# Side-chain swaps in a minibinder against integration host factor subunit beta

The target, bacterial integration host factor subunit beta: MNKSDIVKSLLSKNNKYTVSEIENIVEIFFNEIEKSLSEEKRIELRGFGSFFTKVREKRIGINPQNGKNIEIDKKIHPKFKMGKILFKKLNPK

The starting binder, 88 residues long: SAEAERVRRFLMDLIEVVLEGLERELEELARNGRPENRKEARLLLAIVRIFLEMVRETFDTASIEETDDMFRDALMLYLMVSMVKASE

Backbone model:
């Protein structure tokens, strides 16, 4: 699902919004995605869990097998931590 | 104000559209995706469906603060689904 798919769907909902307004709000959505990818950011889903992205800078680590230095590239890591409400829904008793 | 309410509803429409698109993609991945991704797809599908229900139930009553929270949740769900798709 890309920008044009979202724009098309919003257009089809009704004629309350101009094409310019739809394009602007969709651009805001994708700009926030780009911002989240470049930052450590945490979002709490009320009782369901927490999502965050983490940017790891390029760094020097130690190979635990041989003790030699290794270069570790910059990475973005998505994380999800399940909350109690979601856990109960997925594991009914 | 009338303008703030129009903006709030516009955000709710966007959130609903995004979540509906994610639901369709996750249904496809859970059904036809790689076996190693199907558990994650089913988990995310359950989450997306719960969020869709919440968005629809609160469409007219959510505060601007609650709408902003839901917008950011939709953002993160979009990212998580994108990562599952990338591992296909």
């Amino acid at each position: 699902m890309n920008k044009s798919d979202i724009v098309k769907s919003l257009l089809s909902k009704n004629n309350k919004y101009t094409v310019s307004e739809i394009e602007n709000i969709v651009e805001i959505f994708f700009n926030e995605i780009e911002k989240s990818l470049s930052e450590e950011k945490r979002i709490e889903l009320r009782g369901f869990g927490s999502f965050f992205t983490k940017v790891r800078e390029k760094r020097i680590g130690i190979n635990p097998q041989n003790g030699k230095n290794i270069e570790i590239d910059k990475k973005i890591h998505p994380k999800f931590k399940m909350g109690k409400i979601l856990f109960k829904k997925l594991n009914p008793k | 104000s009338a303008e703030a309410e129009r903006v709030r509803r516009f955000l709710m429409d966007l959130i609903e559209v995004v979540l509906e698109g994610l639901e369709r993609e996750l249904e496809e991945l859970a059904r036809n995706g790689r076996p190693e991704n199907r558990k994650e797809a089913r988990l995310l599908l359950a989450i997306v469906r719960i969020f869709l229900e919440m968005v629809r139930e609160t469409f007219d009553t959510a505060s601007i603060e609650e709408t902003d929270d839901m917008f950011r949740d939709a953002l993160m769900l979009y990212l998580m689904v994108s990562m599952v798709k990338a591992s296909e």

## The site

The site is largely hydrophobic, with charged residues at its edges. Binder helix 1 lies against the target's Ile6, Leu10, Tyr17 and Ile25. Helix 2 meets the target's Leu45, Phe48 and Phe80, while helix 3 spans the target's helical Phe29 and Ile33 and its strand residues Ile43 and Phe51.

All structures and binding effects here are a prediction model's plausible estimates, and none has been measured. Each mutant is compared with its parent, the best design so far.

## L14Y

This swap is predicted to be neutral. In binder helix 1, Leu14 rests against the target's Ile25 and Phe29. Tyrosine keeps both and also reaches the target's Ile6, Leu10 and Val26. There seems to be room for a ring, but the wider contact brings no advantage, and the parent stays.

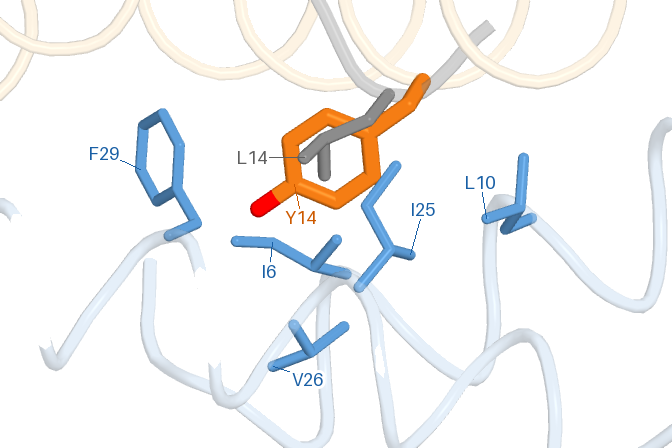
L14Y beside the target's Ile6, Leu10, Ile25, Val26 and Phe29, with the old side chain gray, the new one orange and target residues blue. Here and below, any dashes link polar atoms that lie close in one sampled model; the discussion ignores those that don't recur across predictions.

## V18A+L79N

The pair gives a predicted loss. In the parent, binder Val18 touches the target's Phe29, and binder Leu79 covers the target's Ile33 and Leu37. The mutant cannot be placed reliably. Shortening one hydrophobic side chain and making another polar could each weaken the packing.

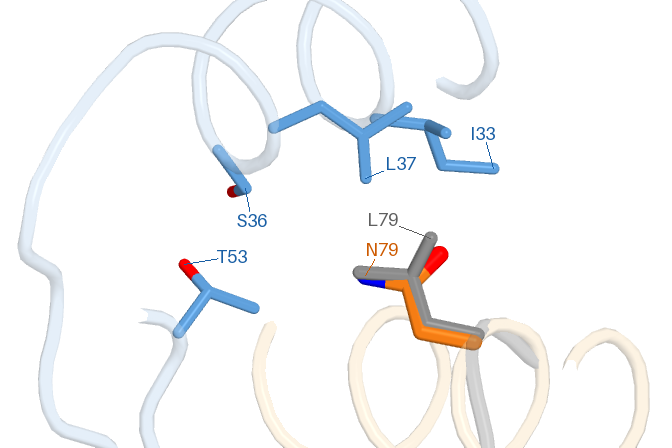
L79N, overlaid on the parent's pose, with the target's Ile33, Ser36, Leu37 and Thr53.

## L14E+V17T

The predicted effect is negative, and the binding geometry is uncertain. Binder Leu14 normally faces the target's Ile25 and Phe29, while binder Val17 nestles among the target's Ile6, Ser9, Leu10 and Lys13. Burying a carboxylate or a hydroxyl on this mostly oily surface is probably costly.

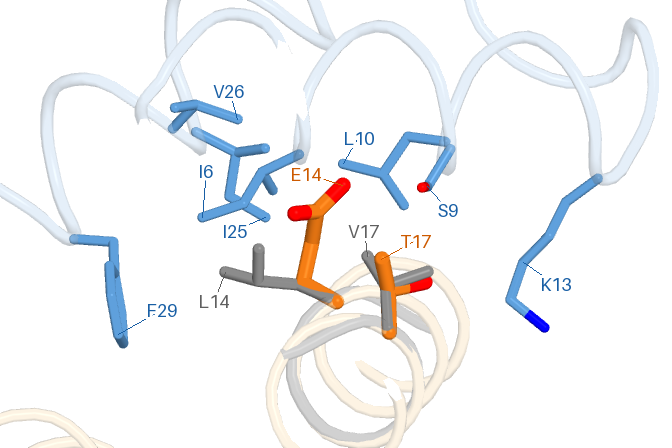
L14E and V17T, overlaid on the parent's pose, with target residues including Ile6, Leu10, Ile25 and Phe29.

## L11A+D13L

These swaps are predicted to be harmless, without improving on the parent. Binder Ala11 only grazes the target's Ile25, where leucine had packed. Binder Leu13 gives up aspartate's hydrogen bond to the target's Tyr17 but lies against the target's Leu10, Asn14 and Tyr17. The changes may cancel, or both may matter little. Neither is kept.

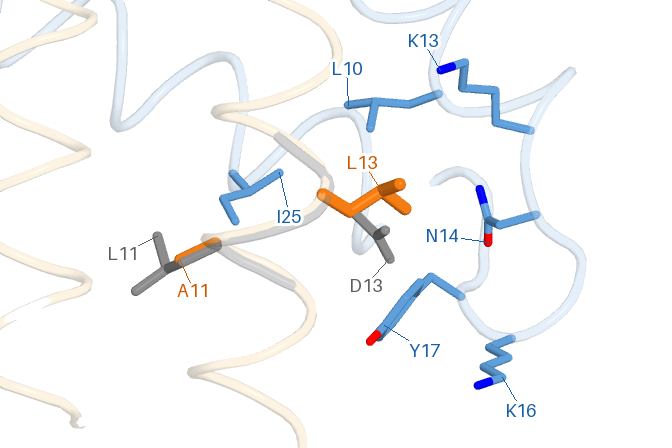
L11A and D13L with target residues including Leu10, Asn14, Tyr17 and Ile25.

## R9Q+L77H

This mutant shows a predicted loss and has no dependable pose. In the parent, binder Arg9 sits near the like-charged target Lys16, and binder Leu77 has no stable partner on the target. These contacts do not explain the result.

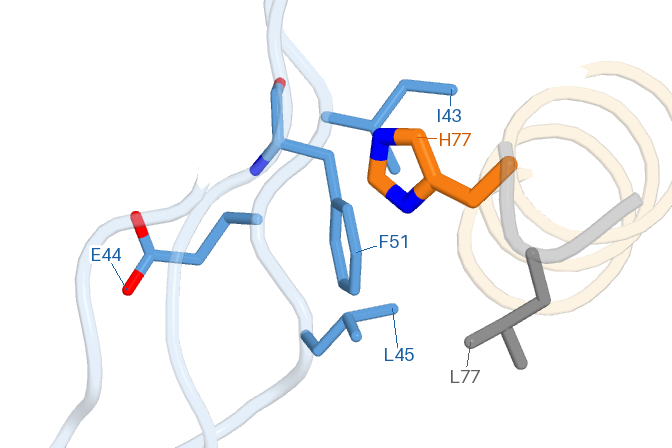
L77H, overlaid on the parent's pose, with the target's Ile43, Glu44, Leu45 and Phe51.

## L75A

The swap is predicted to be helpful. In binder helix 3, Leu75 presses on the target's Phe29, Glu32 and Ile33, and alanine retains the first two. Elsewhere, binder Phe71 now reaches the target's Ile28, and binder Leu44 meets the target's Phe51. A smaller side chain may let the surrounding surface settle more closely. This mutant becomes the parent.

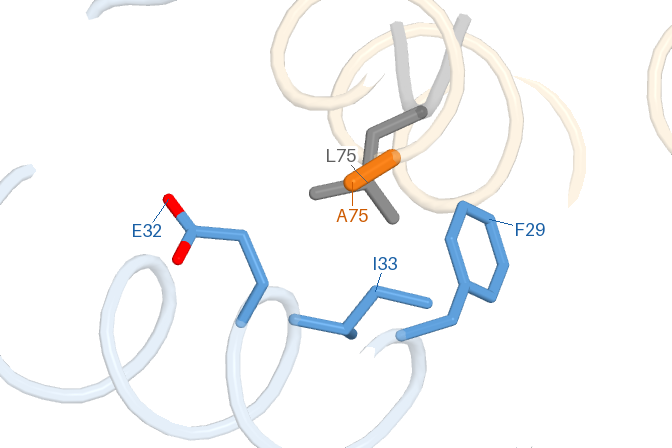
L75A with the target's Phe29, Glu32 and Ile33.

## V18Y+F51Y

Here the predicted loss is large. The parent's Val18 contacts the target's Ile6 and Phe29, and binder Phe51, in helix 2, contacts the target's Leu45 and Phe48. Each tyrosine brings a hydroxyl to a nonpolar patch, and one adds considerable bulk. With no trustworthy model of the complex, crowding and polar burial remain guesses.

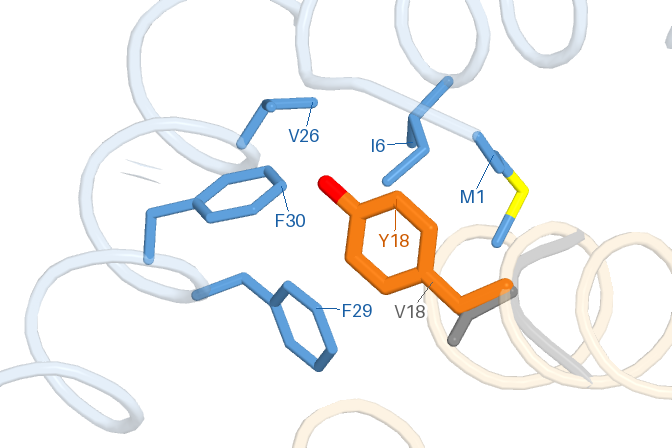
V18Y, overlaid on the parent's pose, with the target's Met1, Ile6, Val26, Phe29 and Phe30.

## F10H+S82I

The combination is predicted to be harmful and leaves the binder's placement unclear. Binder Phe10 had lain against the target's Tyr17, Glu21, Ile22 and Ile25, whereas binder Ser82 had no lasting contact. The more polar histidine may suit that patch poorly, though the isoleucine could also contribute.

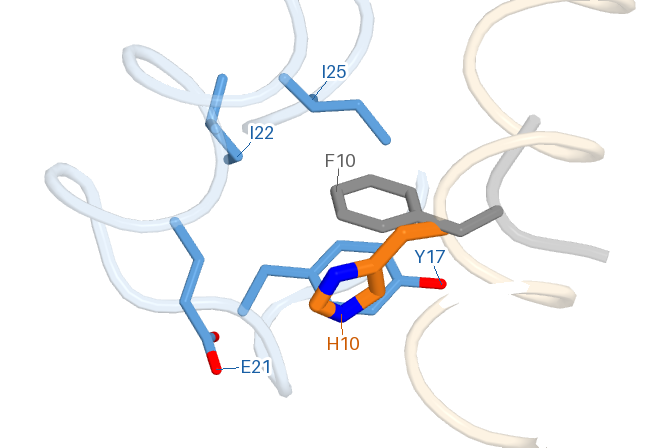
F10H with the target's Tyr17, Glu21, Ile22 and Ile25.

## D13E+D69R

The predicted effect is negative. Binder Asp13 packs against the target's Tyr17 and hydrogen-bonds to it, but the longer glutamate bonds to the target's Asn14 instead. Binder Asp69 only brushes the target's Arg46, and its replacement finds no steady partner. The lost tyrosine contact, the charge reversal or both could be responsible.

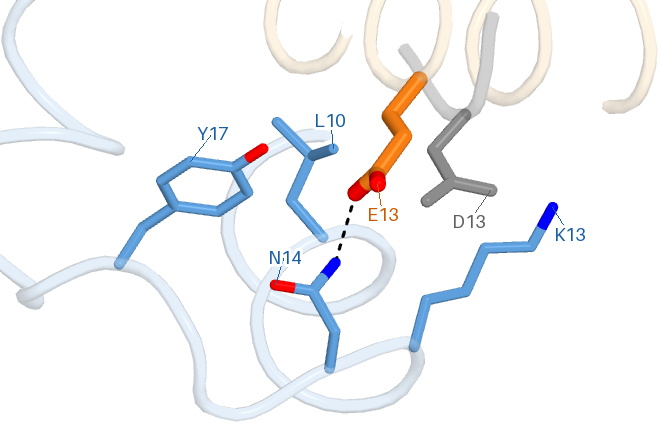
D13E with the target's Leu10, Lys13, Asn14 and Tyr17.

## F71A

This single swap causes a large predicted loss. The ring of binder Phe71, in helix 3, spreads across the target's Ile28, Phe29 and Glu32. A methyl group could hardly cover that surface, and no reliable pose emerges, suggesting that the ring is an anchor.

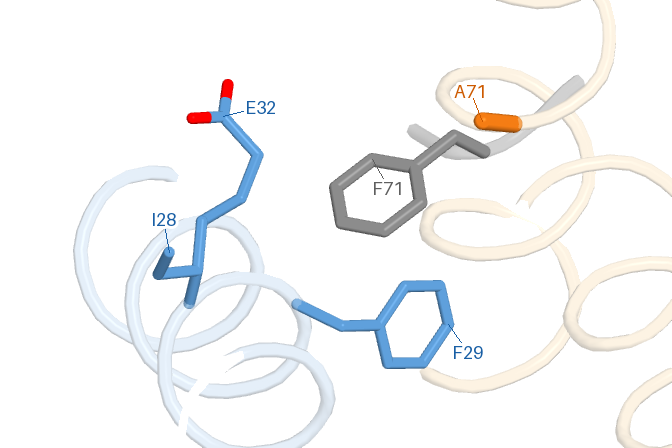
F71A with the target's Ile28, Phe29 and Glu32.

## F71Y

Tyrosine is predicted to be harmful too, though less so than alanine. Binder Tyr71 still touches the target's Phe29 and hydrogen-bonds to its backbone, but leaves the target's Ile28 and Glu32. Binder Ala75 also loses that glutamate. The new bond apparently does not repay the lost packing.

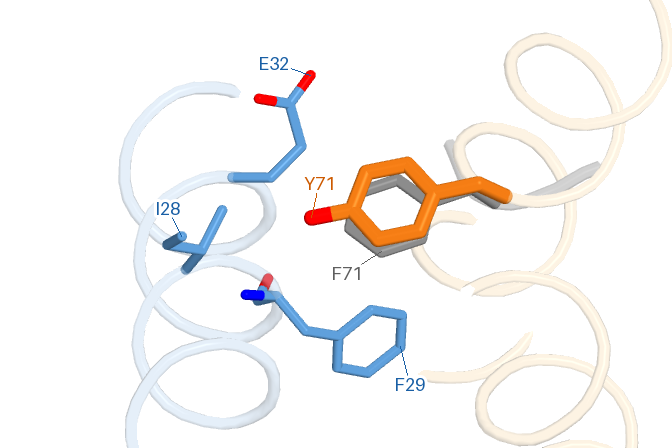
F71Y with the target's Ile28, Phe29 and Glu32.

## V17L+F71Y

The predicted effect is strongly negative, with no credible placement of the binder. Since F71Y alone does less damage, V17L appears to add harm, at least in this pairing. Binder Val17 fits against the target's Ile6, Ser9 and Leu10, where leucine may be too long.

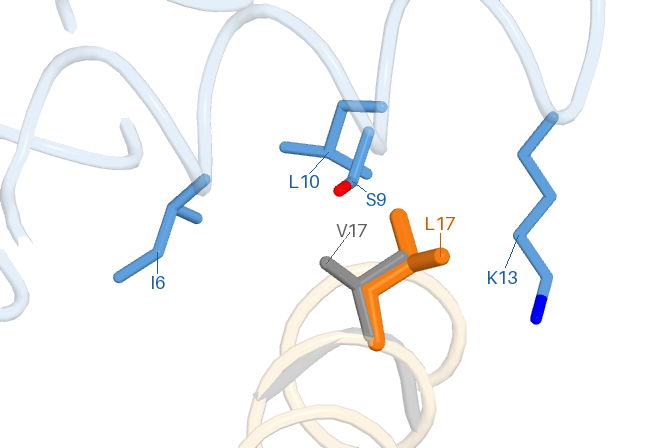
V17L, overlaid on the parent's pose, with the target's Ile6, Ser9, Leu10 and Lys13.

## V18E+D73K

A large predicted loss follows, and the mutant's contacts cannot be read with confidence. In the parent, binder Val18 faces the target's Ile6 and Phe29, and binder Asp73 faces the target's Leu45. Both swaps put long, charged side chains by hydrophobic surface, so either might be at fault.

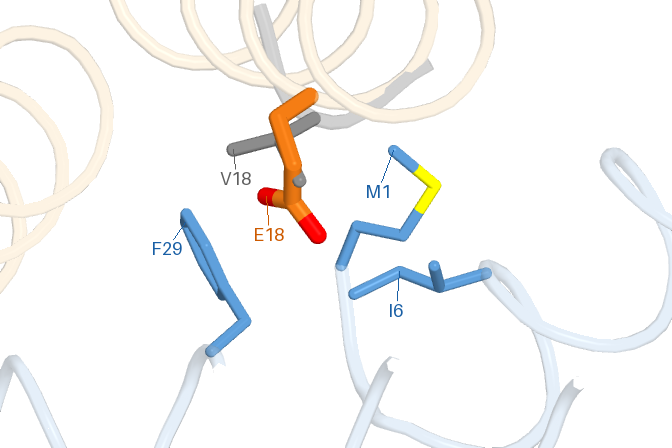
V18E with the target's Met1, Ile6 and Phe29.

## E16Q+Y78N

This pair is predicted to be very harmful. The parent's Glu16 forms a salt bridge with the target's Lys13. Binder Tyr78 hydrogen-bonds to the backbone of the target's Met1 and sits among the target's Met1, Phe29, Phe30 and Ile33. The mutant's pose is unresolved, but removing both the charge and the ring plausibly weakens both patches.

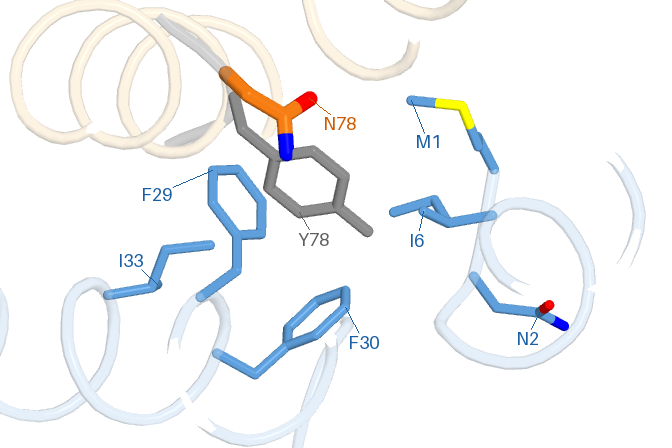
Y78N, overlaid on the parent's pose, with target residues including Met1, Phe29, Phe30 and Ile33.

## S87Y

Essentially no change is predicted. Position 87 lies at the end of binder helix 3, where neither serine nor tyrosine engages the target consistently. The parent is retained.

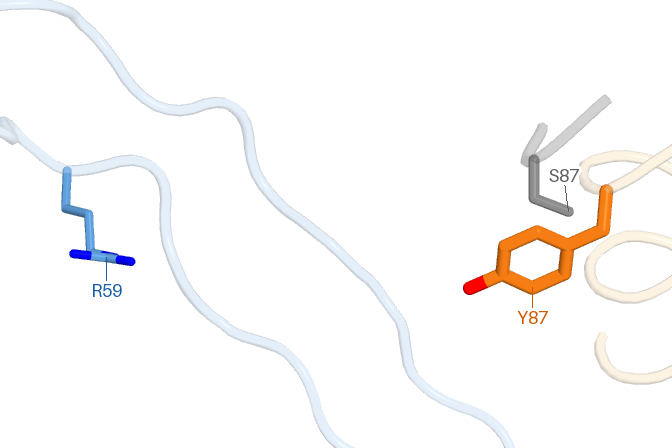
S87Y with the target's Arg59.

## F71L

Leucine brings a predicted loss. Binder Leu71 keeps the target's Phe29 but misses its Ile28 and Glu32, and binder Leu14 slips off the target's Phe29. Taken with alanine and tyrosine, this suggests that the position prefers a broad, wholly nonpolar ring.

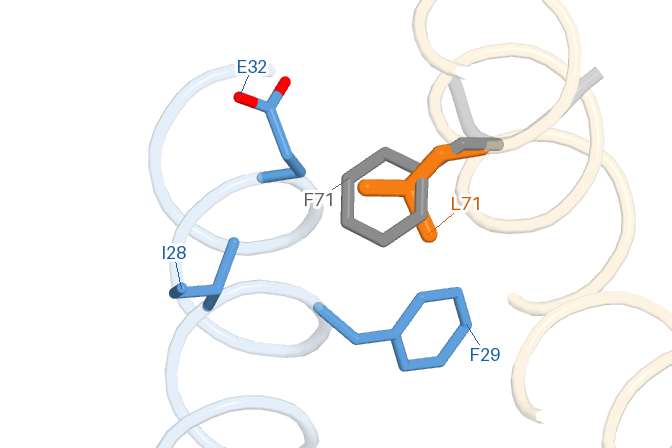
F71L with the target's Ile28, Phe29 and Glu32.

## F10L+D73A

Together these swaps give a large predicted gain, and both are kept. Binder Leu10 loses the target's Ile22 but retains its Tyr17, Glu21 and Ile25, and adds a backbone hydrogen bond to that tyrosine. Binder Ala73 touches the target's Phe51 as well as its Leu45, which aspartate already contacted.

Nearby packing shifts too: binder Ile47 gains the target's Phe48, binder Arg72 takes over the target's Ile43, and binder Met76 replaces binder Leu44 on the target's Phe51. Removing a charge from these hydrophobic strands may allow a better fit, but neither swap is tested alone, so the credit belongs to the pair.

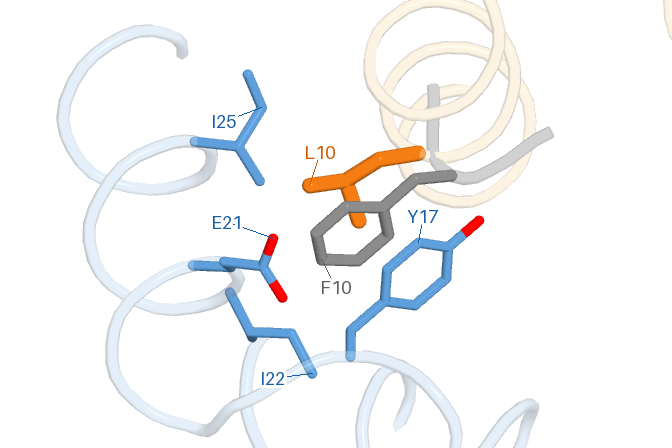
F10L with the target's Tyr17, Glu21, Ile22 and Ile25.

## The resulting design

The best design carries F10L+D73A+L75A, a large predicted gain over the start.

Its sequence: SAEAERVRRLLMDLIEVVLEGLERELEELARNGRPENRKEARLLLAIVRIFLEMVRETFDTASIEETDDMFRAAAMLYLMVSMVKASE

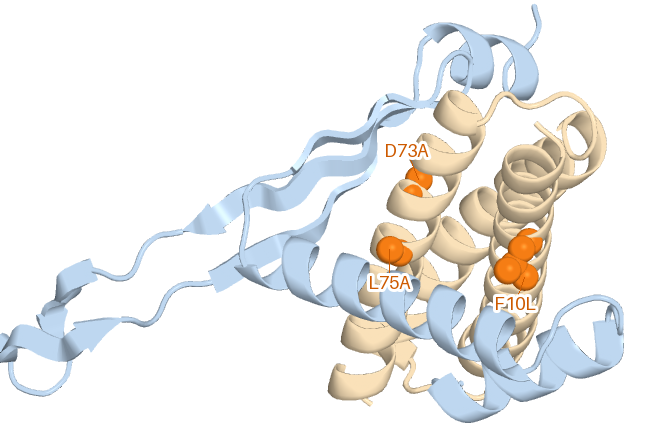
The whole final complex, with the target pale blue, the binder pale orange and the side chains that differ from the start as orange spheres.

## What this target wants from a binder

The predictions favor a hydrophobic face with carefully matched side-chain sizes. The clearest requirement is binder Phe71 against the target's Ile28, Phe29 and Glu32, where alanine, leucine and tyrosine all fall short. At nearby binder position 75, alanine is favored over leucine.

Evidence from paired swaps is less direct. It favors binder Leu10 by the target's Tyr17 together with binder Ala73 on the target's Leu45 and Phe51. It also supports keeping the binder's compact Val17 and Val18, aromatic Phe51 and Tyr78, and aliphatic Leu79. Binder position 14 accepts leucine or tyrosine, while position 87 appears to matter little.

The predictions argue against charged or small polar side chains on the target's hydrophobic patches, and against extra bulk at binder positions 17 and 18. Nor do they favor trading good packing at binder position 71 for an added hydrogen bond.